# Minibinder mutations against a Roseateles GFA family protein

The target was a GFA family protein from unclassified Roseateles, possibly a single domain of it.

Target sequence: MAATPAGGGCHCGAVVLQIRGTLRPPINCHCGLCRRLSGAAFTTWLSVPVEVLLVQGEAELVSYRPTPNLQRLFCRHCGTHVLTRDARCQHIAGLPAGVMADADVPAPSGEYFTSHKAPWYSLPASAPCFGGNTGVEPLPRPFDAGGTRSRDDDHCHVLMP

Starting binder sequence: DILAFLTYFSSEELKILFEMAQEMRKEAKEEGDDEAREIYEELMYKIHFVAIMQEDAYYKELV

A model of the two together, with the target as the first chain:
Amino acid sequence: MAATPAGGGCHCGAVVLQIRGTLRPPINCHCGLCRRLSGAAFTTWLSVPVEVLLVQGEAELVSYRPTPNLQRLFCRHCGTHVLTRDARCQHIAGLPAGVMADADVPAPSGEYFTSHKAPWYSLPASAPCFGGNTGVEPLPRPFDAGGTRSRDDDHCHVLMP
Amino acid sequence: DILAFLTYFSSEELKILFEMAQEMRKEAKEEGDDEAREIYEELMYKIHFVAIMQEDAYYKELV
Repeated sequence: MAATPAGGGCHCGAVVLQIRGTLRPPINCHCGLCRRLSGAAFTTWLSVPVEVLLVQGEAELVSYRPTPNLQRLFCRHCGTHVLTRDARCQHIAGLPAGVMADADVPAPSGEYFTSHKAPWYSLPASAPCFGGNTGVEPLPRPFDAGGTRSRDDDHCHVLMP
Repeated sequence: DILAFLTYFSSEELKILFEMAQEMRKEAKEEGDDEAREIYEELMYKIHFVAIMQEDAYYKELV
């Protein structure tokens, strides 16, 4: 099982993905771009070297560029977002984790851009959080105390028991 | 913190750094140096992540 390539694809089956080797832990990105473009509270991203990624049905993919460097690739039949590429870093592809089989995807390693998190969504209590002005600075976990939130958003925004 | 440090680089500088890391990874692979190869691969992932993060600045102007 572990030696078998990881499998995935779009909803309708026109695009099929295979990835050699074990998938890296994904990350959850809460930035405004990720939330708007996915229509969700965050996007769970896998990062994969293109040399281990096999795409069958590539002719069925259509492209959208939300920014000059980014390209999102969708199945033209069912609309599934299958891949994202960055023109500056063409040897690594980004995949939404939801297109891969559940058994192949490790638990996410962290929550990023949590200062931009949707206010209607609550993070898991134990999630490692990253934020600050850069979106990637480690944040301390809030202690179990009833303090008023400061104007400095240096703490992870999670609901703690 | 290498990720936070990388955020100080421009879009073109990140492209250059990614390409350099990729070449160093290629050289390490040809020499059979698995430890160095893995280090450069991790650097490529970190540069890629930071590069994508910079695109969010465009979105911030809309909110």

All structures and binding effects described here were computed, and none was measured.

## Round 1: L3V/E55D

L3V/E55D ranked lower than the starting design, which remained the running best. Binder E55, on helix 3, had hydrogen-bonded to target T67 and N69 and formed a salt bridge with target R88. Aspartate kept the T67 bond and the salt bridge but lost N69, plausibly through its shorter reach. On helix 1, V3 still packed on target V136.

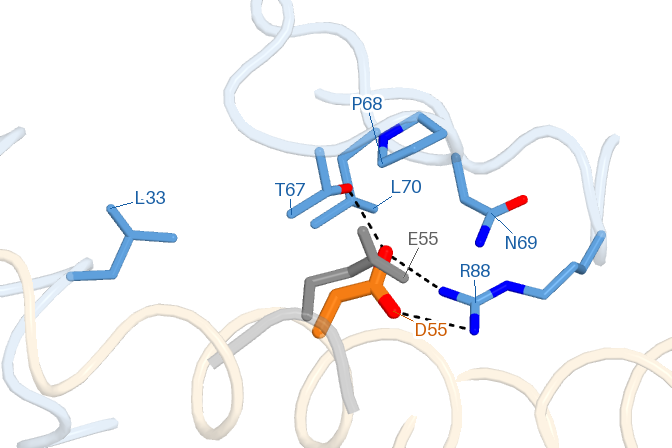
E55D near target T67, N69 and R88, with the old side chain in gray, the new one in orange and target residues in blue. Here and below, any dashes link polar atoms that lie close in one sampled model; a bond that most other predictions lack is treated as absent in the text.

## Round 2: H48Y/K60E

With H48Y/K60E, the modelled interface improved, and both mutations were carried forward. On helix 3, Y48 retained the histidine's packing on target C89 and I92, added S47, and hydrogen-bonded to the G94 backbone. Binder K60 had only packed on target H116, whereas E60 hydrogen-bonded to it and to the G32 backbone. Either set of new bonds could account for the gain.

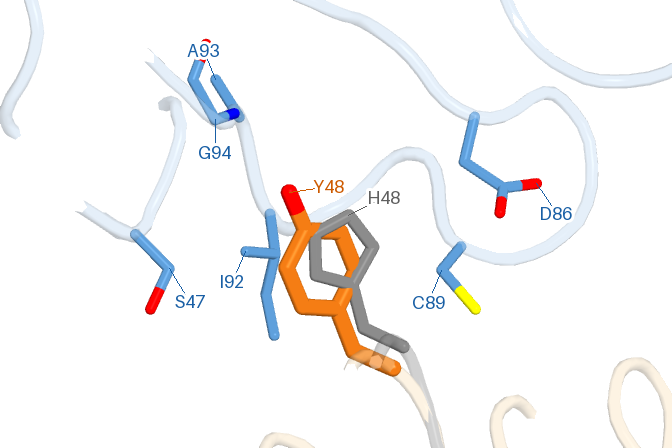
H48Y with target S47, C89, I92 and G94.

## Round 3: S11L/I52M/E60K

S11L/I52M/E60K was predicted to impair binding severely and was discarded. Binder S11, on helix 2, had hydrogen-bonded to target R88, a bond leucine's side chain cannot make. Binder I52 had packed on target L70 and D86, and E60 had bonded to target G32 and H116. The variant could not be placed reliably on the target, so its contacts offered no explanation.

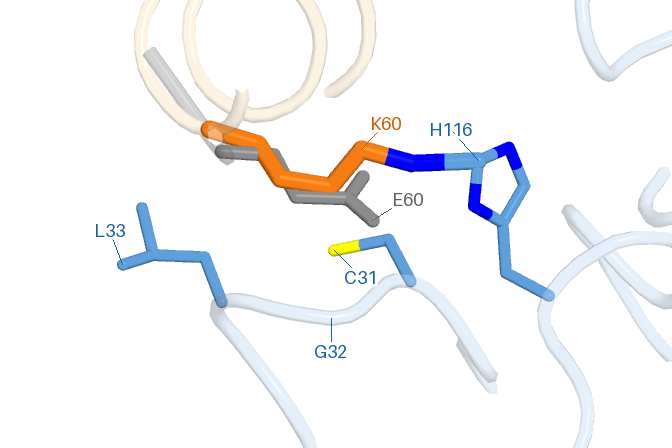
E60K beside target G32 and H116.

## Round 4: F18V/M53W/E55M

The modelled interface deteriorated sharply with F18V/M53W/E55M. On helix 2, F18 had covered target C89, H91 and I92, but the smaller valine reached only C89. Binder W53 kept target F113 while exchanging Y112 for I27, C29 and W45. Uncharged M55 gave up the glutamate's hydrogen bonds and salt bridge, a loss that the tryptophan's broader packing apparently could not offset.

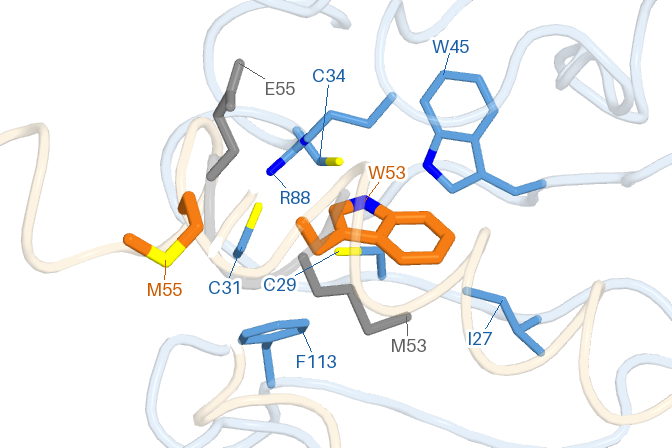
M53W and E55M among target I27, C29, W45, R88 and F113.

## Round 5: L3P/Y45F

L3P/Y45F ranked level with the running best and was not retained. On helix 3, F45 kept the tyrosine's packing on target R24, S47 and I92 and added V48 and P49, so the hydroxyl seemed dispensable. Binder P3 lost target V136, although neighbouring I2 took up that contact. The mutations may have been individually neutral or may have cancelled out.

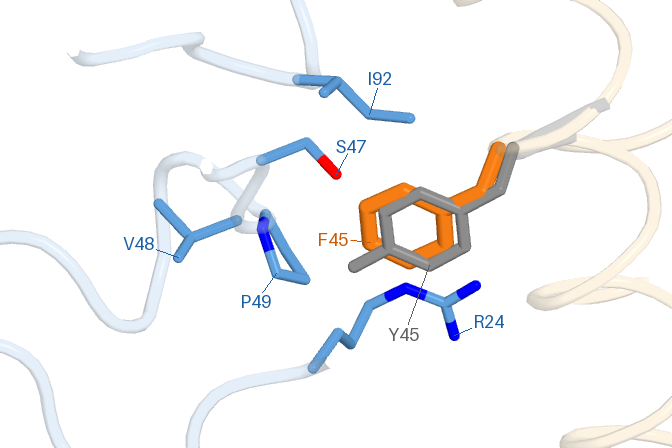
Y45F with target R24, S47, V48, P49 and I92.

## Round 6: A4E/Y45W/Y48F

A4E/Y45W/Y48F was predicted to diminish binding. Binder E4 placed a negative charge close to target E137, which alanine had only grazed, and W45 lost contact with target S47. Binder F48 still packed broadly but lacked the hydroxyl to bond with the target G94 backbone. Each was a plausible cost.

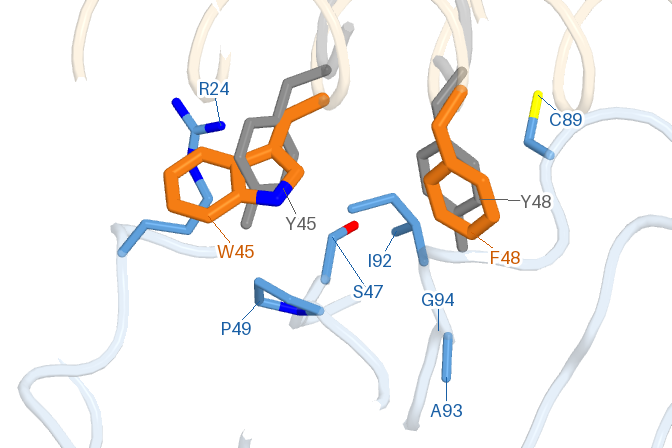
Y48F and Y45W near target R24, S47, I92 and G94.

## Round 7: K26L/A51L/V63Q

K26L/A51L/V63Q ranked below the running best. On helix 3, L51 kept the alanine's backbone hydrogen bond to target R88 and added side-chain packing, but binder S11 lost its own bond to that arginine. The larger side chain may have crowded R88. Binder position 26 stayed clear of the target, and terminal position 63 remained marginal.

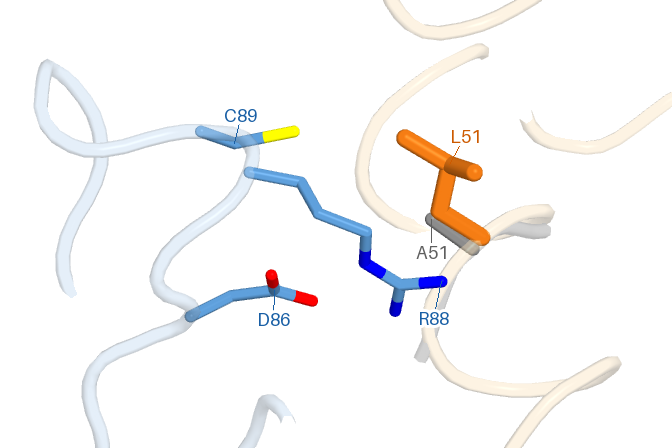
A51L beside target D86, R88 and C89.

## Round 8: K15A/Q22T/A51L

For K15A/Q22T/A51L, the modelled interface deteriorated. Shortening K15, on helix 2, removed most of its packing on target R88, while T22 contacted target H91 as glutamine had. Binder L51 again packed on R88, and the bond from binder S11 again disappeared, suggesting that the arginine's surroundings were easily disturbed.

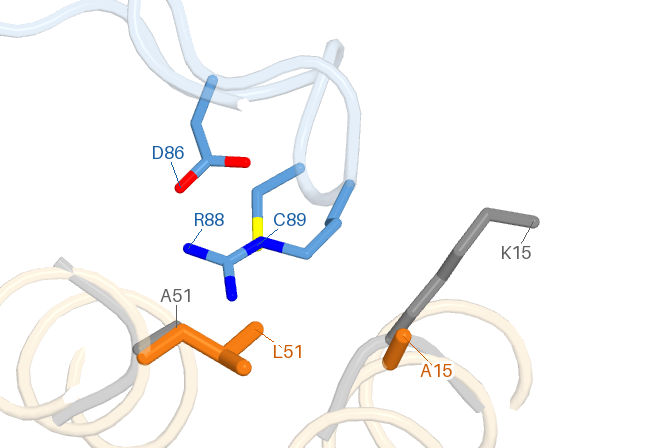
A51L and K15A around target R88.

## Round 9: A4L/R25D/Y59Q

A4L/R25D/Y59Q was predicted to impair binding. Late in helix 3, Y59 had lain against target T67 and P68, whereas glutamine kept only T67, forfeiting a favorable pairing of aromatic ring and proline. Binder D25 lost the arginine's faint contacts with target E51 and H91 and reversed the charge near that glutamate. New packing of binder L4 on target E137 evidently did not compensate.

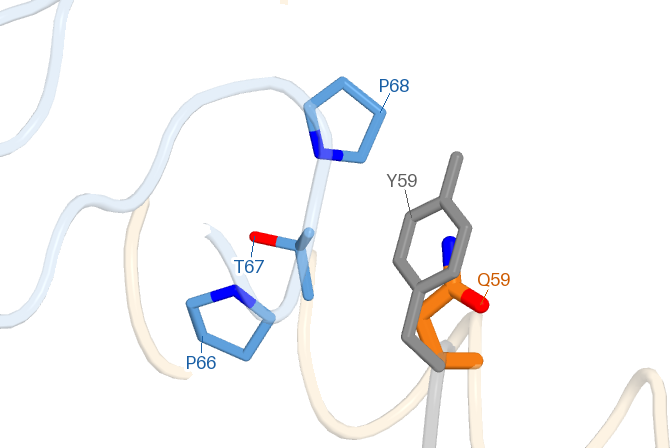
Y59Q with target P66, T67 and P68.

## Round 10: F18I/I52R/V63I

F18I/I52R/V63I also ranked lower. Like valine earlier, binder I18 kept target C89 but lost H91 and I92. Binder R52 kept target L70, left D86, reached W45 and hydrogen-bonded to T84, but it brought a positive charge near target R72. Repulsion and reduced packing were likely costs, while binder position 63 still only brushed target R36.

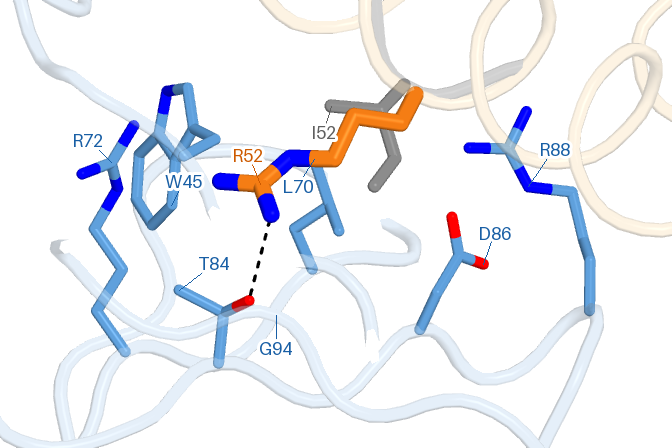
I52R among target W45, L70, R72, T84 and D86.

## Round 11: E42I/A51G/E60R

E42I/A51G/E60R was predicted to diminish binding substantially. On helix 3, I42 abolished the glutamate's salt bridge with target R24. Binder R60 still bonded to target H116 but lost G32. Binder G51 preserved the backbone bond to target R88, although glycine tends to destabilize helices and may have added to the loss.

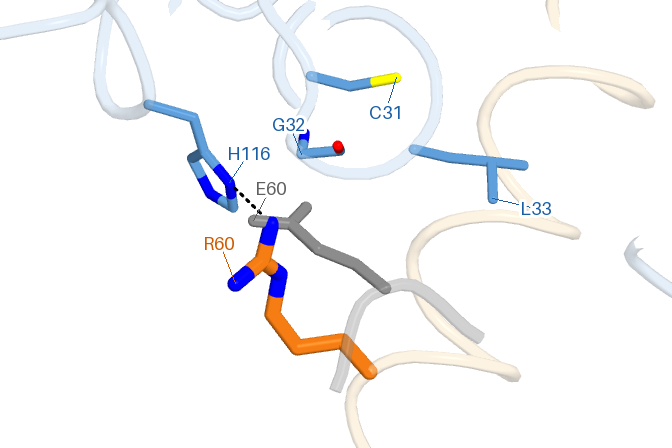
E60R near target G32 and H116.

## Round 12: L3Q/A4Q/Y48W

L3Q/A4Q/Y48W ranked far below the running best. Binder W48 spread onto target T84, R85, D86 and A93 but lost S47 and the hydrogen bond to the G94 backbone. The binder also shifted on the target, suggesting that the larger ring did not fit the original arrangement. Neither glutamine maintained the helix 1 contacts near target V136.

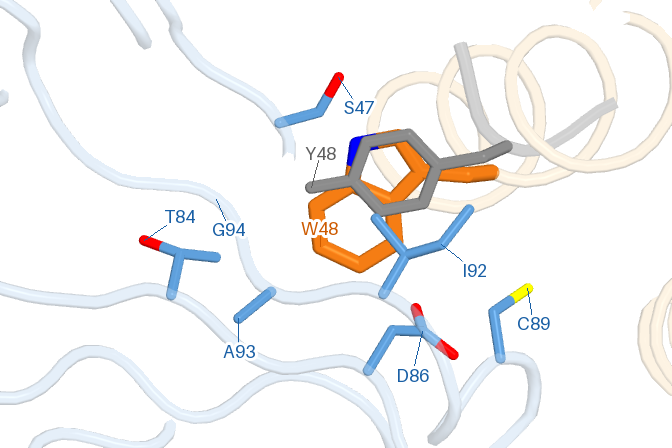
Y48W with target S47, T84, D86, A93 and G94.

## Round 13: K15G/Q54K/E55D

The modelled interface deteriorated with K15G/Q54K/E55D. Binder G15 lost most of the lysine's packing on target R88 and put a glycine within helix 2. Binder position 54 had no lasting target contact before or after. This time D55 kept hydrogen bonds to target T67 and N69 and the R88 salt bridge, but it lost the N69 backbone bond and its packing on N69 and R88.

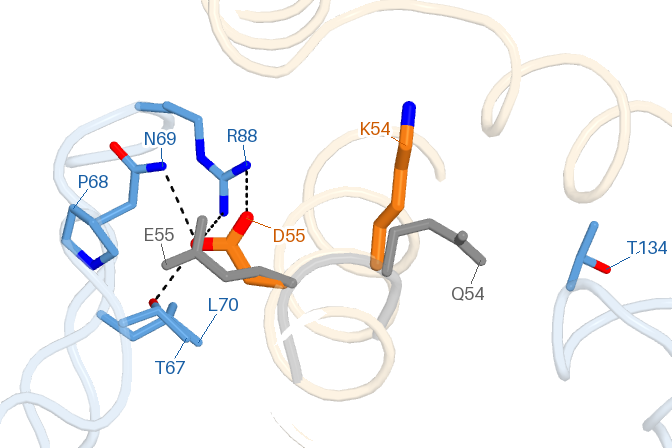
E55D and Q54K near target T67, N69, R88 and T134.

## Round 14: A4Y/Y45F/D56K

A4Y/Y45F/D56K was predicted to boost binding and became the running best. Binder Y4 packed on target E137 and M160, and F45 again added target V48 and P49. On helix 3, D56 had touched only target L33, whereas the longer lysine also lay against C31, C34 and L70. Broader packing probably explained the gain, though no single mutation could be credited.

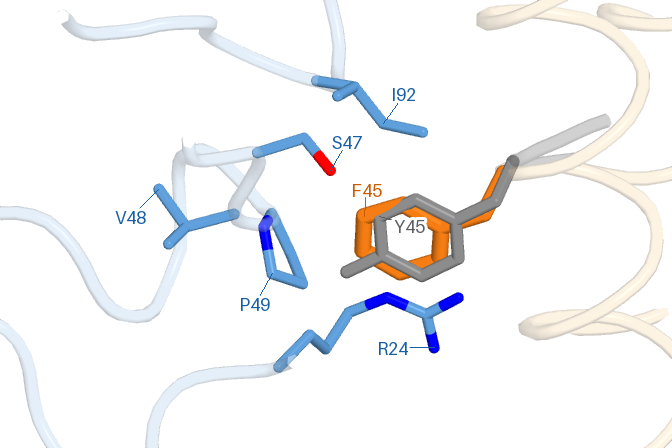
Y45F against target S47, V48, P49 and I92.

## Round 15: E19D/K26L/I52V

E19D/K26L/I52V left predicted binding essentially unchanged and was not kept. Binder V52 packed on target L70 and D86 just as isoleucine had, so the smaller branched side chain seemed sufficient. On helix 2, D19 only skimmed target R88, and position 26 remained out of contact.

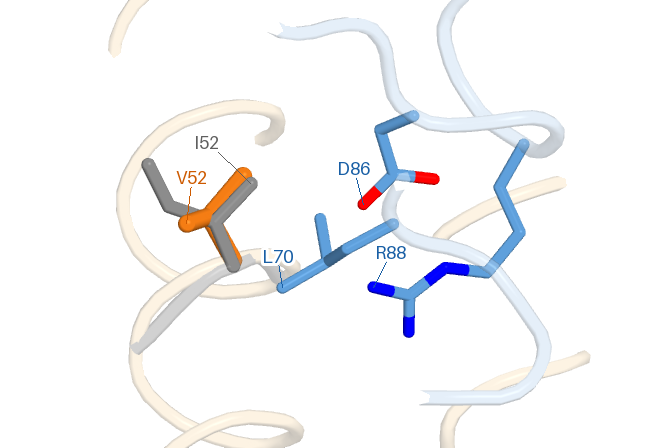
I52V with target L70, D86 and R88.

## Round 16: I16K/E41L/I52V

I16K/E41L/I52V ranked higher, and all three mutations entered the running best. On helix 3, E41 had made no stable target contact, but leucine packed on target P49, a nonpolar surface also used by binder F45. Binder V52 kept target L70 and D86, and position 16 remained off the interface. Since I52V had appeared in a neutral round, L41 was a plausible contributor, though it was not tested alone.

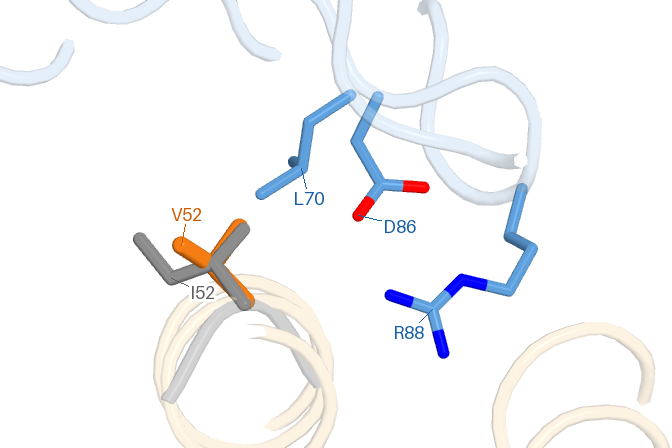
I52V next to target L70 and D86.

## Round 17: Q22T/A51L

Q22T/A51L was predicted to impair binding. Binder T22 preserved the packing on target H91. Binder L51 once more added packing on target R88 while binder S11 lost its hydrogen bond there, repeating the pattern of rounds 7 and 8.

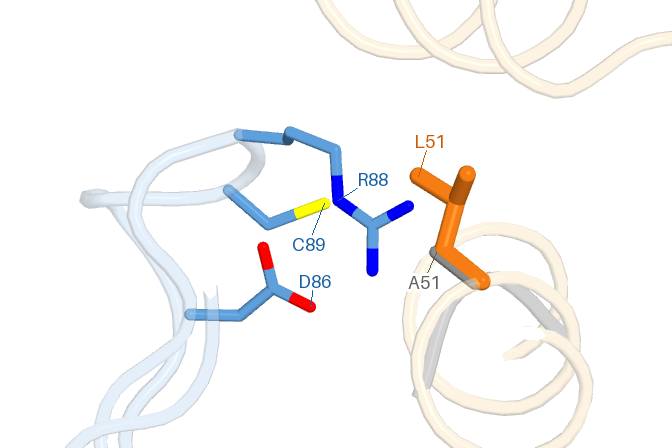
A51L near target D86, R88 and C89.

## Round 18: S11D/K15A/A51L

S11D/K15A/A51L ranked lower than the running best. Binder D11 replaced the serine's hydrogen bond with a salt bridge to target R88, and L51 packed on the same arginine. However, A15 gave up most of its R88 contact, and binder Y48 lost its bond to the target G94 backbone. The new charge pair apparently could not make up for these losses.

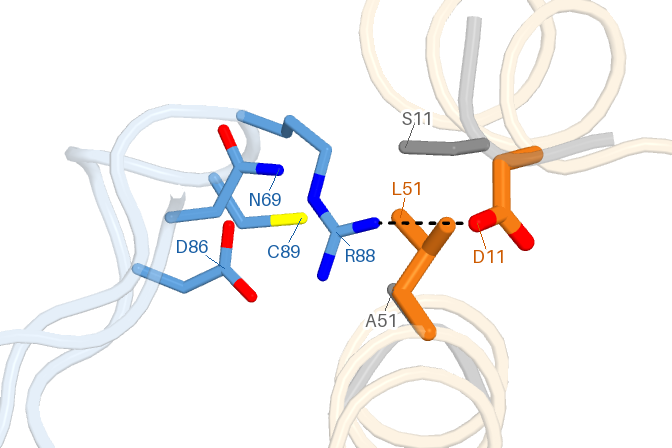
A51L and S11D around target N69, D86, R88 and C89.

## Round 19: E12K/Q22T/E30K

With E12K/Q22T/E30K, the modelled interface neither improved nor deteriorated appreciably, and the running best stood. Both charge reversals lay on helix 2, out of contact with the target, and T22 still packed on target H91. This tolerance of Q22T pointed to A51L as the likelier cause of the decline in round 17.

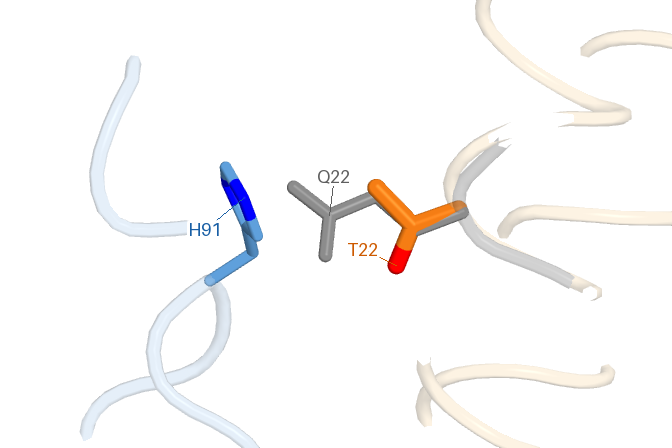
Q22T beside target H91.

## Final design and target preferences

The best design came from round 16 and combined A4Y/I16K/E41L/Y45F/H48Y/I52V/D56K/K60E. It ranked far higher than the start, and its interface was predicted with confidence.

Final binder sequence: DILYFLTYFSSEELKKLFEMAQEMRKEAKEEGDDEAREIYLELMFKIYFVAVMQEKAYYEELV

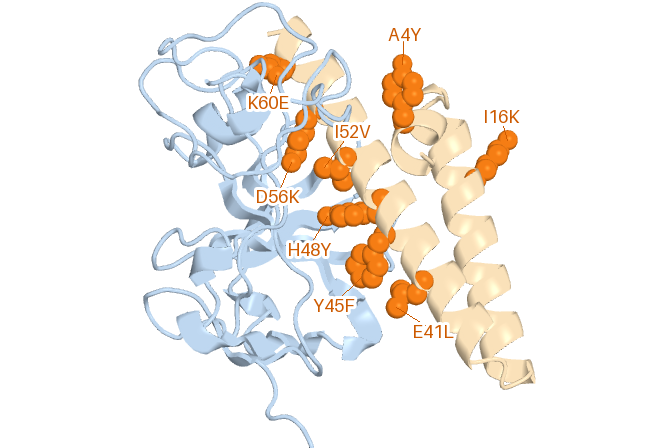
The final complex, with the target in pale blue, the binder in pale orange and side chains that differ from the start as orange spheres.

The predictions favored an interface carried mainly by binder helix 3, with aromatic rings around target I92: F45 and Y48, joined by F18 from helix 2. Tyrosine suited position 48 because it could both pack and bond to the target G94 backbone. Binder L41 extended the nonpolar cover over target P49, F49 and M53 packed on target Y112 and V136, and valine or isoleucine served at position 52. Binder Y4, K56 and Y59 added packing near target E137, L33 and P68, respectively.

The favored polar anchors were binder glutamates: E42 for target R24, E55 for target T67, N69 and R88, and E60 for target G32 and H116. Around target R88, the predictions preferred binder S11, K15 and a small alanine at position 51.

They disfavored variants with leucine at binder position 51, tryptophan at 45, 48 or 53, smaller aliphatic residues at 18, aspartate or methionine at 55, or like charges near target E137 and R72. Because mutations were always made in combination, these preferences remained inferences.